Engineer: The target is a DUF6968 domain-containing protein from Nocardia, possibly just one domain of it: MSSDIDEVVIARTVQDGDHDVRIEVTDPRPDTASGGWRCTYRIDGGAARSIGGRDGLAAIYAALVEIGDDLARANDEGAHFTVFGQADLGFPARTSGTSAGAQ

The starting minibinder is: SIEELLEEVRQTFINNGLDKEADEAVRVIRKKSLMGQAQAIEVVLNHIAGSAENLKRFLRVLKRDVNQ

Predicted structure:
Amino acid sequence: MSSDIDEVVIARTVQDGDHDVRIEVTDPRPDTASGGWRCTYRIDGGAARSIGGRDGLAAIYAALVEIGDDLARANDEGAHFTVFGQADLGFPARTSGTSAGAQ
Amino acid sequence: SIEELLEEVRQTFINNGLDKEADEAVRVIRKKSLMGQAQAIEVVLNHIAGSAENLKRFLRVLKRDVNQ
């Protein structure tokens, strides 16, 4: 049984209209198949999604990019994700730069 | 600038009661910043500021990266 309790490195709450949504990113692990690092993220306790990077920071940053993309897509489809009442959720954009740890 | 980030790092750790970890965090984050990852660090810190446990876990991630 490898429900493997990955420790959460980032835990945040955002709002979707009238309820809180928890966002979690886990501690990266070495991925021996790729030679890099991999972490997982969940939005509102849903299905864990895996994302990788060249090192632990890059994996975490990539997860934040994917979360931002997922939430923006949800808002385009009728959800009301906000942080402090703002539609700008503060997640990094996929095209924001090449110096990001997701390189 | 890198020095502005490092001062923010120090203050963030101190504000969360992690005075002992602050110097190490600055050292590690300086190394990661020189490797071009300063923006990524700042973004992550903005998501975990105010959680001493998450800050400690993040420092562990960064220390591990540097020791690669």

How does it sit?

Analyst: All structures and binding outcomes here are computed, with none measured experimentally. The binder's third and fourth helices cover the target's hydrophobic Leu57, Ile60 and Tyr61. Around them, binder Lys32, Arg60 and Arg64 form salt bridges with target Asp55, Glu7 and Asp27, respectively.

Engineer: Binder Ile48 touches target Ile10, Leu62 touches target Leu57, and Asp65 hydrogen-bonds to the target's Gly56 and Leu57 backbone. What about glutamate in place of Ile48 and Asp65, with methionine in place of Leu62?

Analyst: Predicted binding is much weaker. The binder shifts, positions 48 and 62 lose contact, and Lys32's salt bridge breaks. Lost hydrophobic packing may contribute, but the mutations can't be separated.

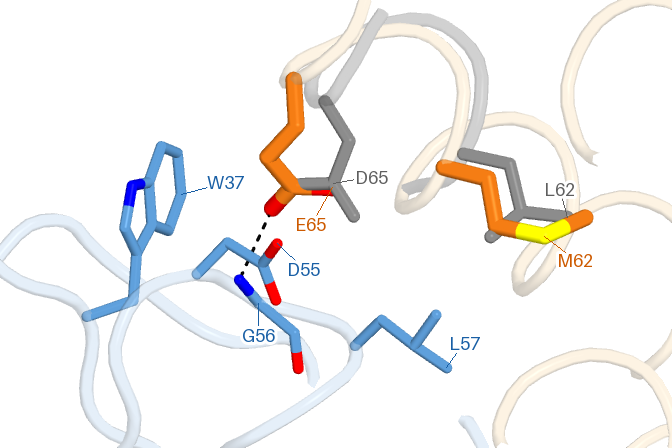
Glu65 and Met62 near target Asp55, Gly56 and Leu57, with old side chains gray, new ones orange and target residues blue. In every panel, a dashed line is a polar contact in that particular model; the description keeps to bonds found in a majority of the models.

Engineer: And tyrosine in place of Val43, which lies against target Tyr61 and Pro92?

Analyst: Computed binding holds steady, so the parent stays. Tyrosine keeps the same partners, suggesting room for a larger side chain.

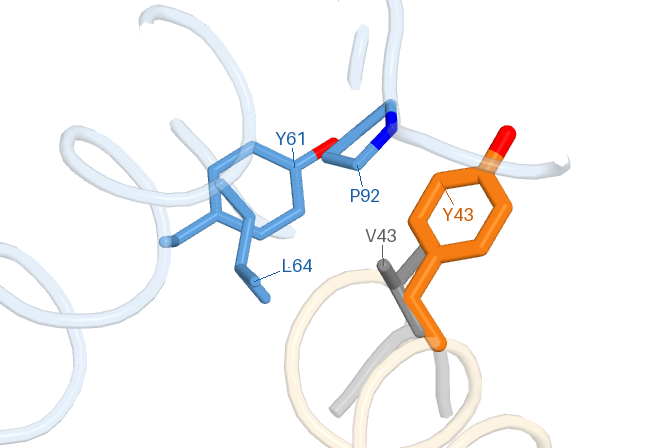
Tyrosine at 43 with target Tyr61, Leu64 and Pro92.

Engineer: Take histidine in place of Gly36, which grazes target Ser99, and asparagine in place of the backbone-binding Asp65.

Analyst: Predicted binding is weaker. His36 reaches target Leu57, but Asn65 loses the backbone hydrogen bonds and Lys32 its salt bridge. Those losses may outweigh removing a negative charge beside target Asp55.

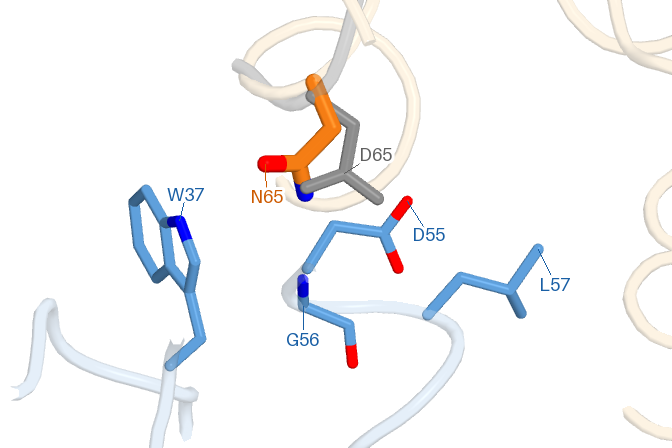
Asparagine at 65 with target Asp55, Gly56 and Leu57.

Engineer: Glu42 has no lasting contact, while His47 hydrogen-bonds to target Arg12 and the Gly90 backbone. What if glutamine replaces both?

Analyst: Computed binding goes up, making this the parent. Gln47's amide preserves those bonds, Gln42 stays free, and binder Asn54 gains target Ile10. The contacts don't reveal which mutation helps.

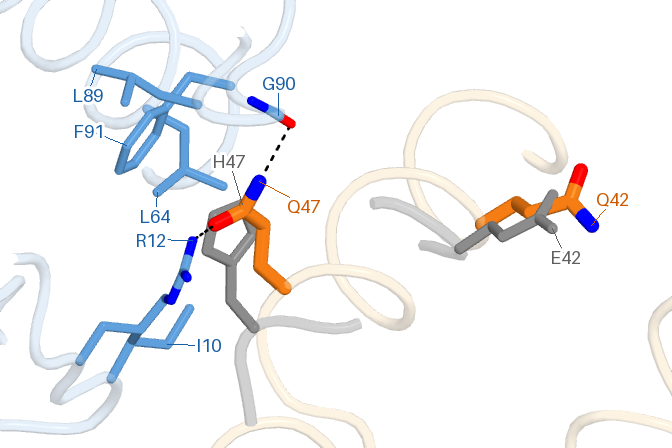
Glutamines at 42 and 47 near target Arg12, Gly90 and Phe91.

Engineer: Gln37 contacts target Asp55 and Leu57, Leu62 meets Leu57 too, and Gln68 touches target Trp37. How about lysine in place of Gln37 and Gln68, and glutamine in place of Leu62?

Analyst: This mutant's predicted binding is far weaker, and the model can't place it reliably. A polar group beside target Leu57 is one possible cause.

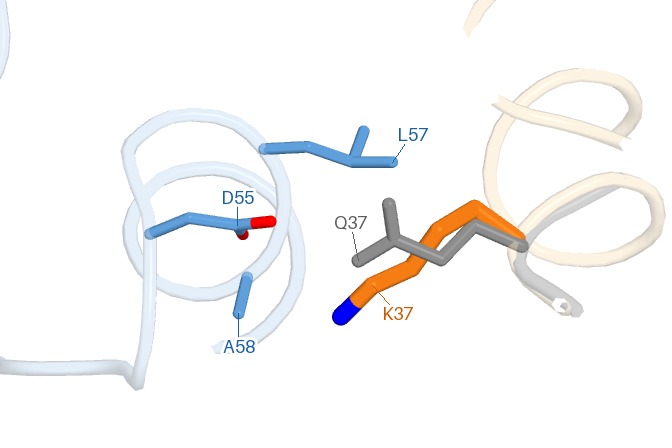
Lysine at 37, overlaid on the parent's pose, with target Asp55 and Leu57.

Engineer: What does glutamate do in place of Arg27, which sits off the interface?

Analyst: It leaves computed binding about level, and the parent stands. Glutamate also misses the target, probably why reversing the charge matters little.

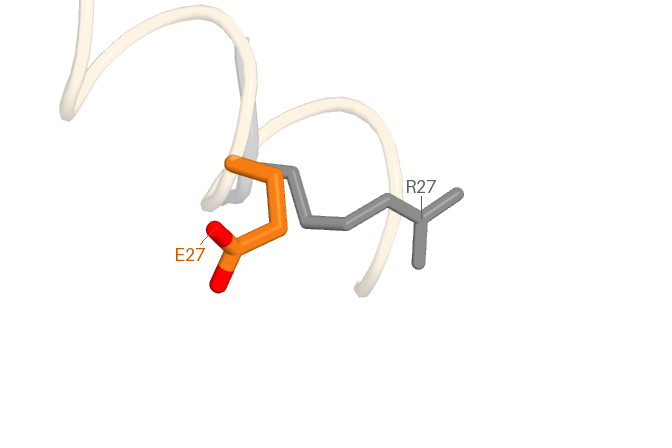
Glutamate at binder position 27, with no target residue close enough to show.

Engineer: And glutamine in place of Asn46, also without a regular partner?

Analyst: Predicted binding is essentially unchanged. The longer amide finds no partner either, and Asn46 stays.

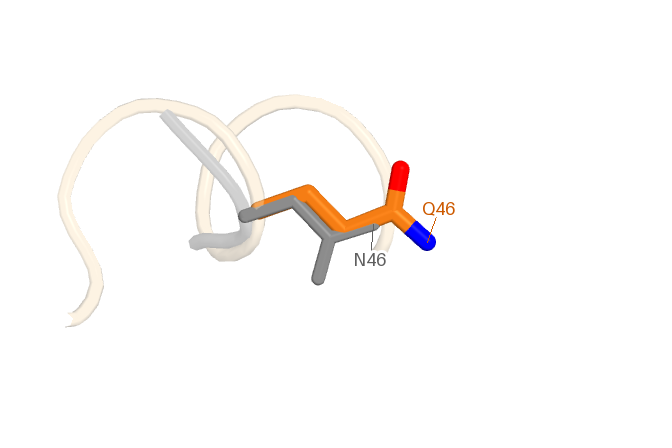
Glutamine at 46, with no target residue nearby.

Engineer: Phe58 and Leu62 both rest against target Leu57. Suppose each becomes tyrosine.

Analyst: Computed binding goes down sharply, with no dependable binding position. Added bulk or buried hydroxyls may disrupt this hydrophobic patch.

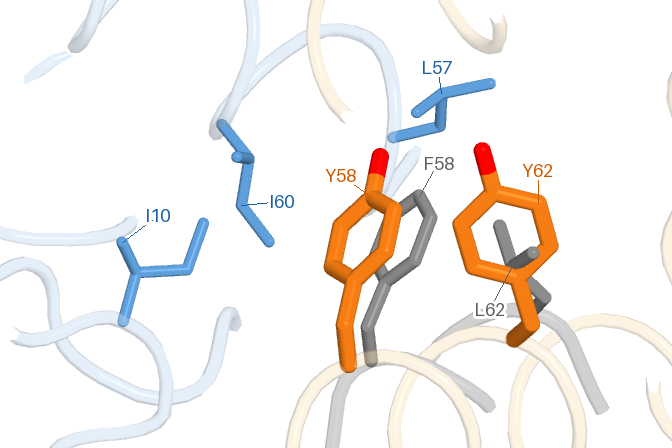
Tyrosines at 58 and 62 with target Ile10, Leu57 and Ile60.

Engineer: Consider asparagine in place of Gln37, beside target Asp55; glutamine in place of Arg57, which bonds to the target's Val8 backbone; and glutamate in place of Val61, nestled against target Pro28, Gly56 and Ile60.

Analyst: Predicted binding is far weaker, and the docking is uncertain. Burying a charge at 61 is plausibly costly, though the other mutations could contribute.

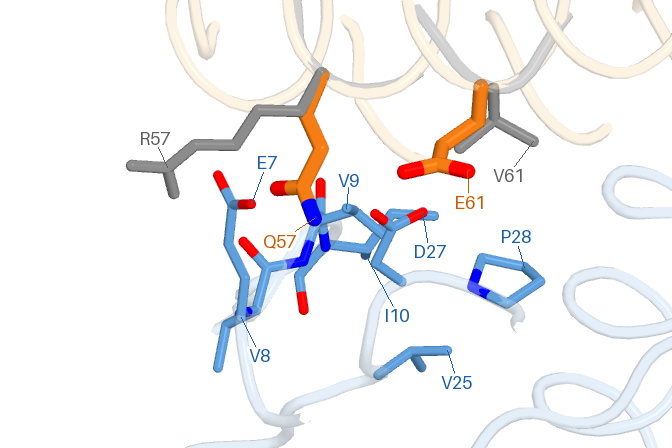
Glu61 and Gln57, overlaid on the parent's pose, near target Val8, Val9 and Pro28.

Engineer: What about just glutamate in place of Asp65, against the target's Gly56 and Leu57 backbone?

Analyst: Computed binding goes down. The hydrogen bonds survive, as does the like charge beside target Asp55, but binder Val61 loses Gly56 and Arg64 loses target Trp37. The extra length probably nudges the helix away.

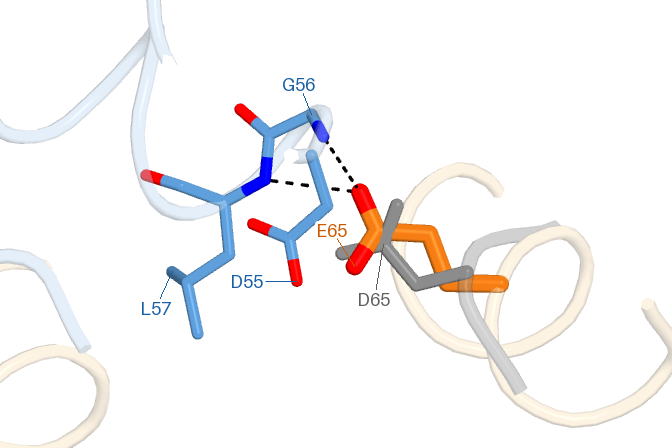
Glutamate at 65 with target Asp55, Gly56 and Leu57.

Engineer: Take tyrosine in place of Gln37, glutamine in place of Ile48 and lysine in place of Gln68, giving up residues that touch target Asp55, Ile10 and Trp37, respectively.

Analyst: Much weaker predicted binding follows, without a trustworthy arrangement. That leaves no contacts to interpret and no single mutation to blame.

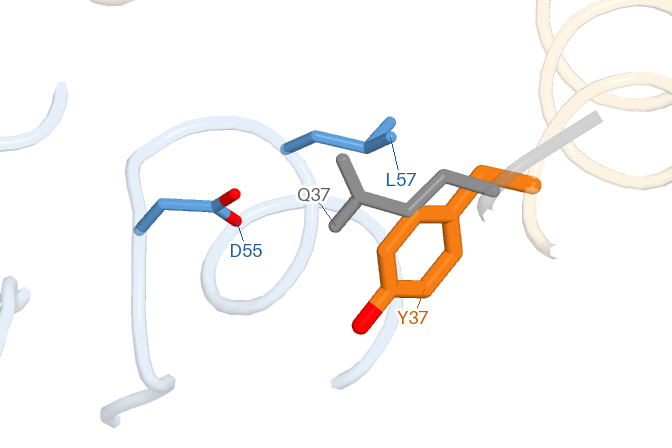
Tyrosine at 37, overlaid on the parent's pose, with target Asp55 and Leu57.

Engineer: And phenylalanine in place of both Gln47, bonded to target Arg12 and Gly90, and Gln68, against target Trp37?

Analyst: Computed binding goes down steeply. Phe47 gains hydrophobic neighbours and bonds to Arg12 through backbone, but loses the Gly90 bond. Phe68 loses contact, and Lys32's salt bridge breaks. Extra packing may not compensate for the lost polar contacts.

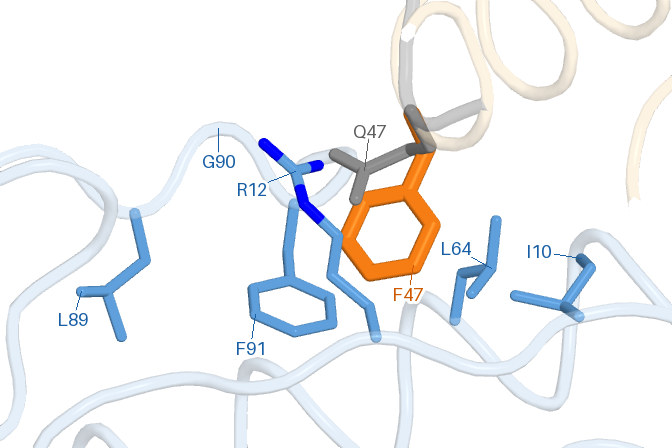
Phenylalanine at 47 with target Ile10, Arg12, Gly90 and Phe91.

Engineer: Ile48 meets target Ile10, and Val61 meets target Pro28, Gly56 and Ile60. What about leucine in place of Ile48 and alanine in place of Val61?

Analyst: Predicted binding is much weaker. Leucine keeps Ile10, whereas alanine only brushes target Asp27 and Pro28. That suggests an underfilled pocket, although alanine isn't tested alone.

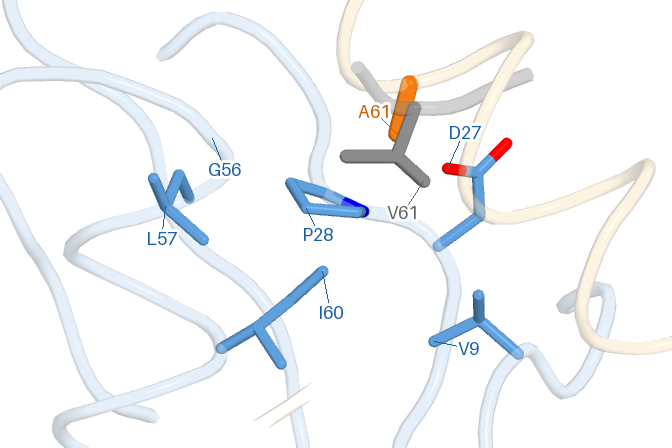
Alanine at 61 with target Pro28, Gly56 and Ile60.

Engineer: Consider lysine in place of the noncontacting Gln11; isoleucine in place of Val43, by target Tyr61 and Pro92; and leucine in place of Asn54, which touches target Ile10 and bonds to the Ala11 backbone.

Analyst: Predicted binding is stronger, and all three carry forward. Lys11 stays free, Ile43 keeps its partners, and Leu54 trades the hydrogen bond for contact with target Val9 and Ala11. Leucine may suit that nonpolar strand, but its share is unknown.

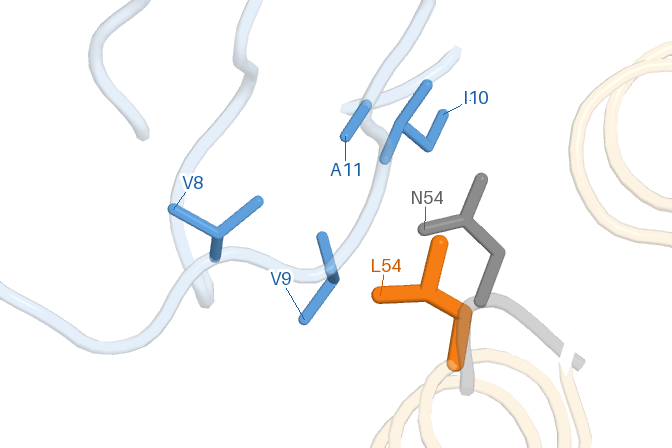
Leucine at 54 with target Val8, Val9, Ile10 and Ala11.

Engineer: And alanine in place of Glu8, away from the interface?

Analyst: Computed binding goes up, so this becomes the parent. Alanine makes no contact, yet binder Gln39 gains target Leu57 and Tyr61, and Gln42 bonds to the Gly90 backbone, while Gln37 lets go. The effect seems indirect, perhaps through alanine's preference for helices.

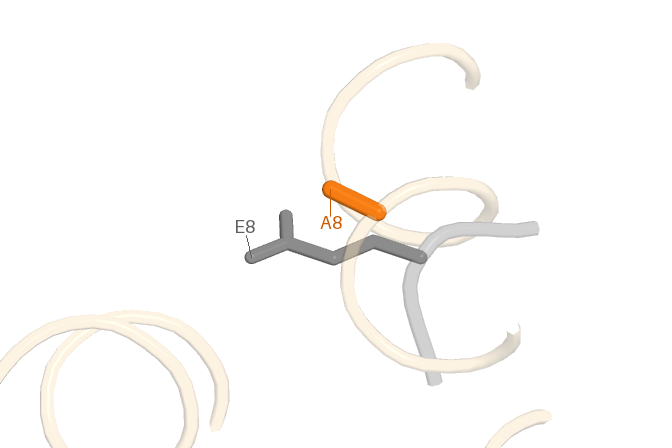
Alanine at binder position 8, with no target residue in range.

Engineer: What about methionine in place of Arg60, which pairs with target Glu7?

Analyst: Predicted binding is about the same, and the parent is kept. Methionine makes no contact, so that salt bridge appears dispensable.

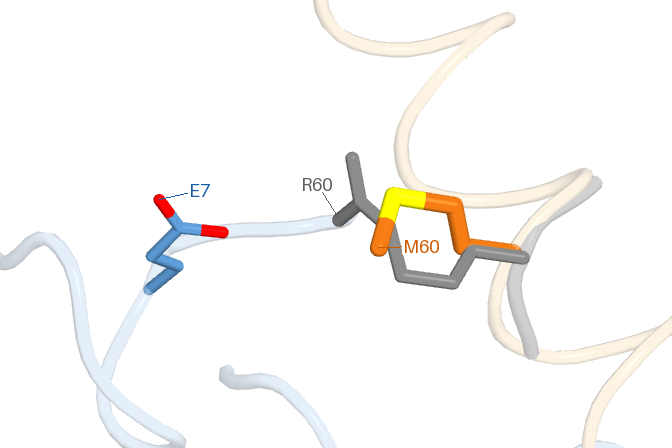
Methionine at 60 with target Glu7.

Engineer: Take isoleucine in place of the noncontacting Thr12; glutamine in place of Asn46, now skimming target Arg12 and Gly90; and valine in place of Leu54, against target Val8, Val9 and Ala11.

Analyst: Computed binding goes down. Ile12 stays free and Gln46 engages Arg12 and Gly90, but Gln47 loses its Arg12 bond and Gln42 its Gly90 bond. Val54 touches only target Ile10, so shorter reach may contribute.

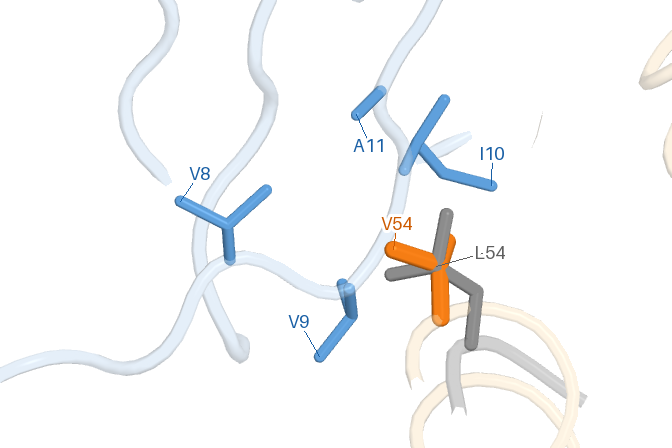
Valine at 54 with target Val8, Val9, Ile10 and Ala11.

Engineer: Which design is best overall?

Analyst: The one carrying Ala8, Lys11, Gln42, Ile43, Gln47 and Leu54. Its predicted binding is far stronger than the start's, with a confidently modelled interface: SIEELLEAVRKTFINNGLDKEADEAVRVIRKKSLMGQAQAIQIVLNQIAGSAELLKRFLRVLKRDVNQ

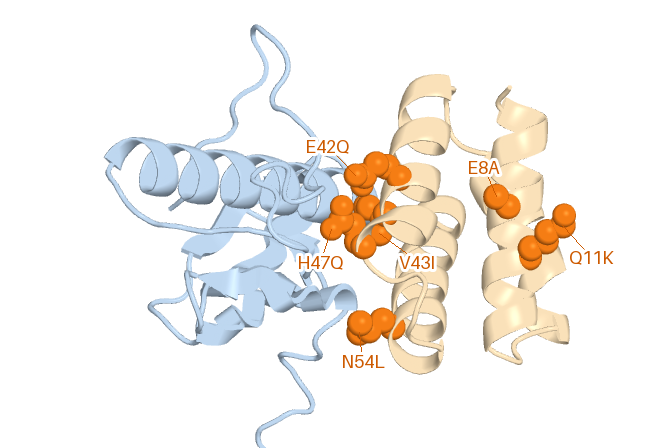
The final complex, target pale blue and binder pale orange, with side chains that differ from the start as orange spheres.

Engineer: What does this target want from a binder?

Analyst: The predictions favor hydrophobic binder residues at the centre: Phe58, Val61 and Leu62 over target Leu57 and Ile60, Ile43 by Tyr61, and Ile48 and Leu54 along the Val8 to Ala11 strand. Around them, they favor a short carboxylate at 65 for the target backbone, and hydrogen-bonding Gln47 by Arg12 and Gly90. Lys32 and Arg64 keep their salt bridges to target Asp55 and Asp27, though neither is varied.

They argue against lengthening Asp65 and, less certainly because those mutations come in groups, against polar groups at 48, 58, 61 or 62, smaller side chains at 54 or 61, and an aromatic ring in place of Gln47.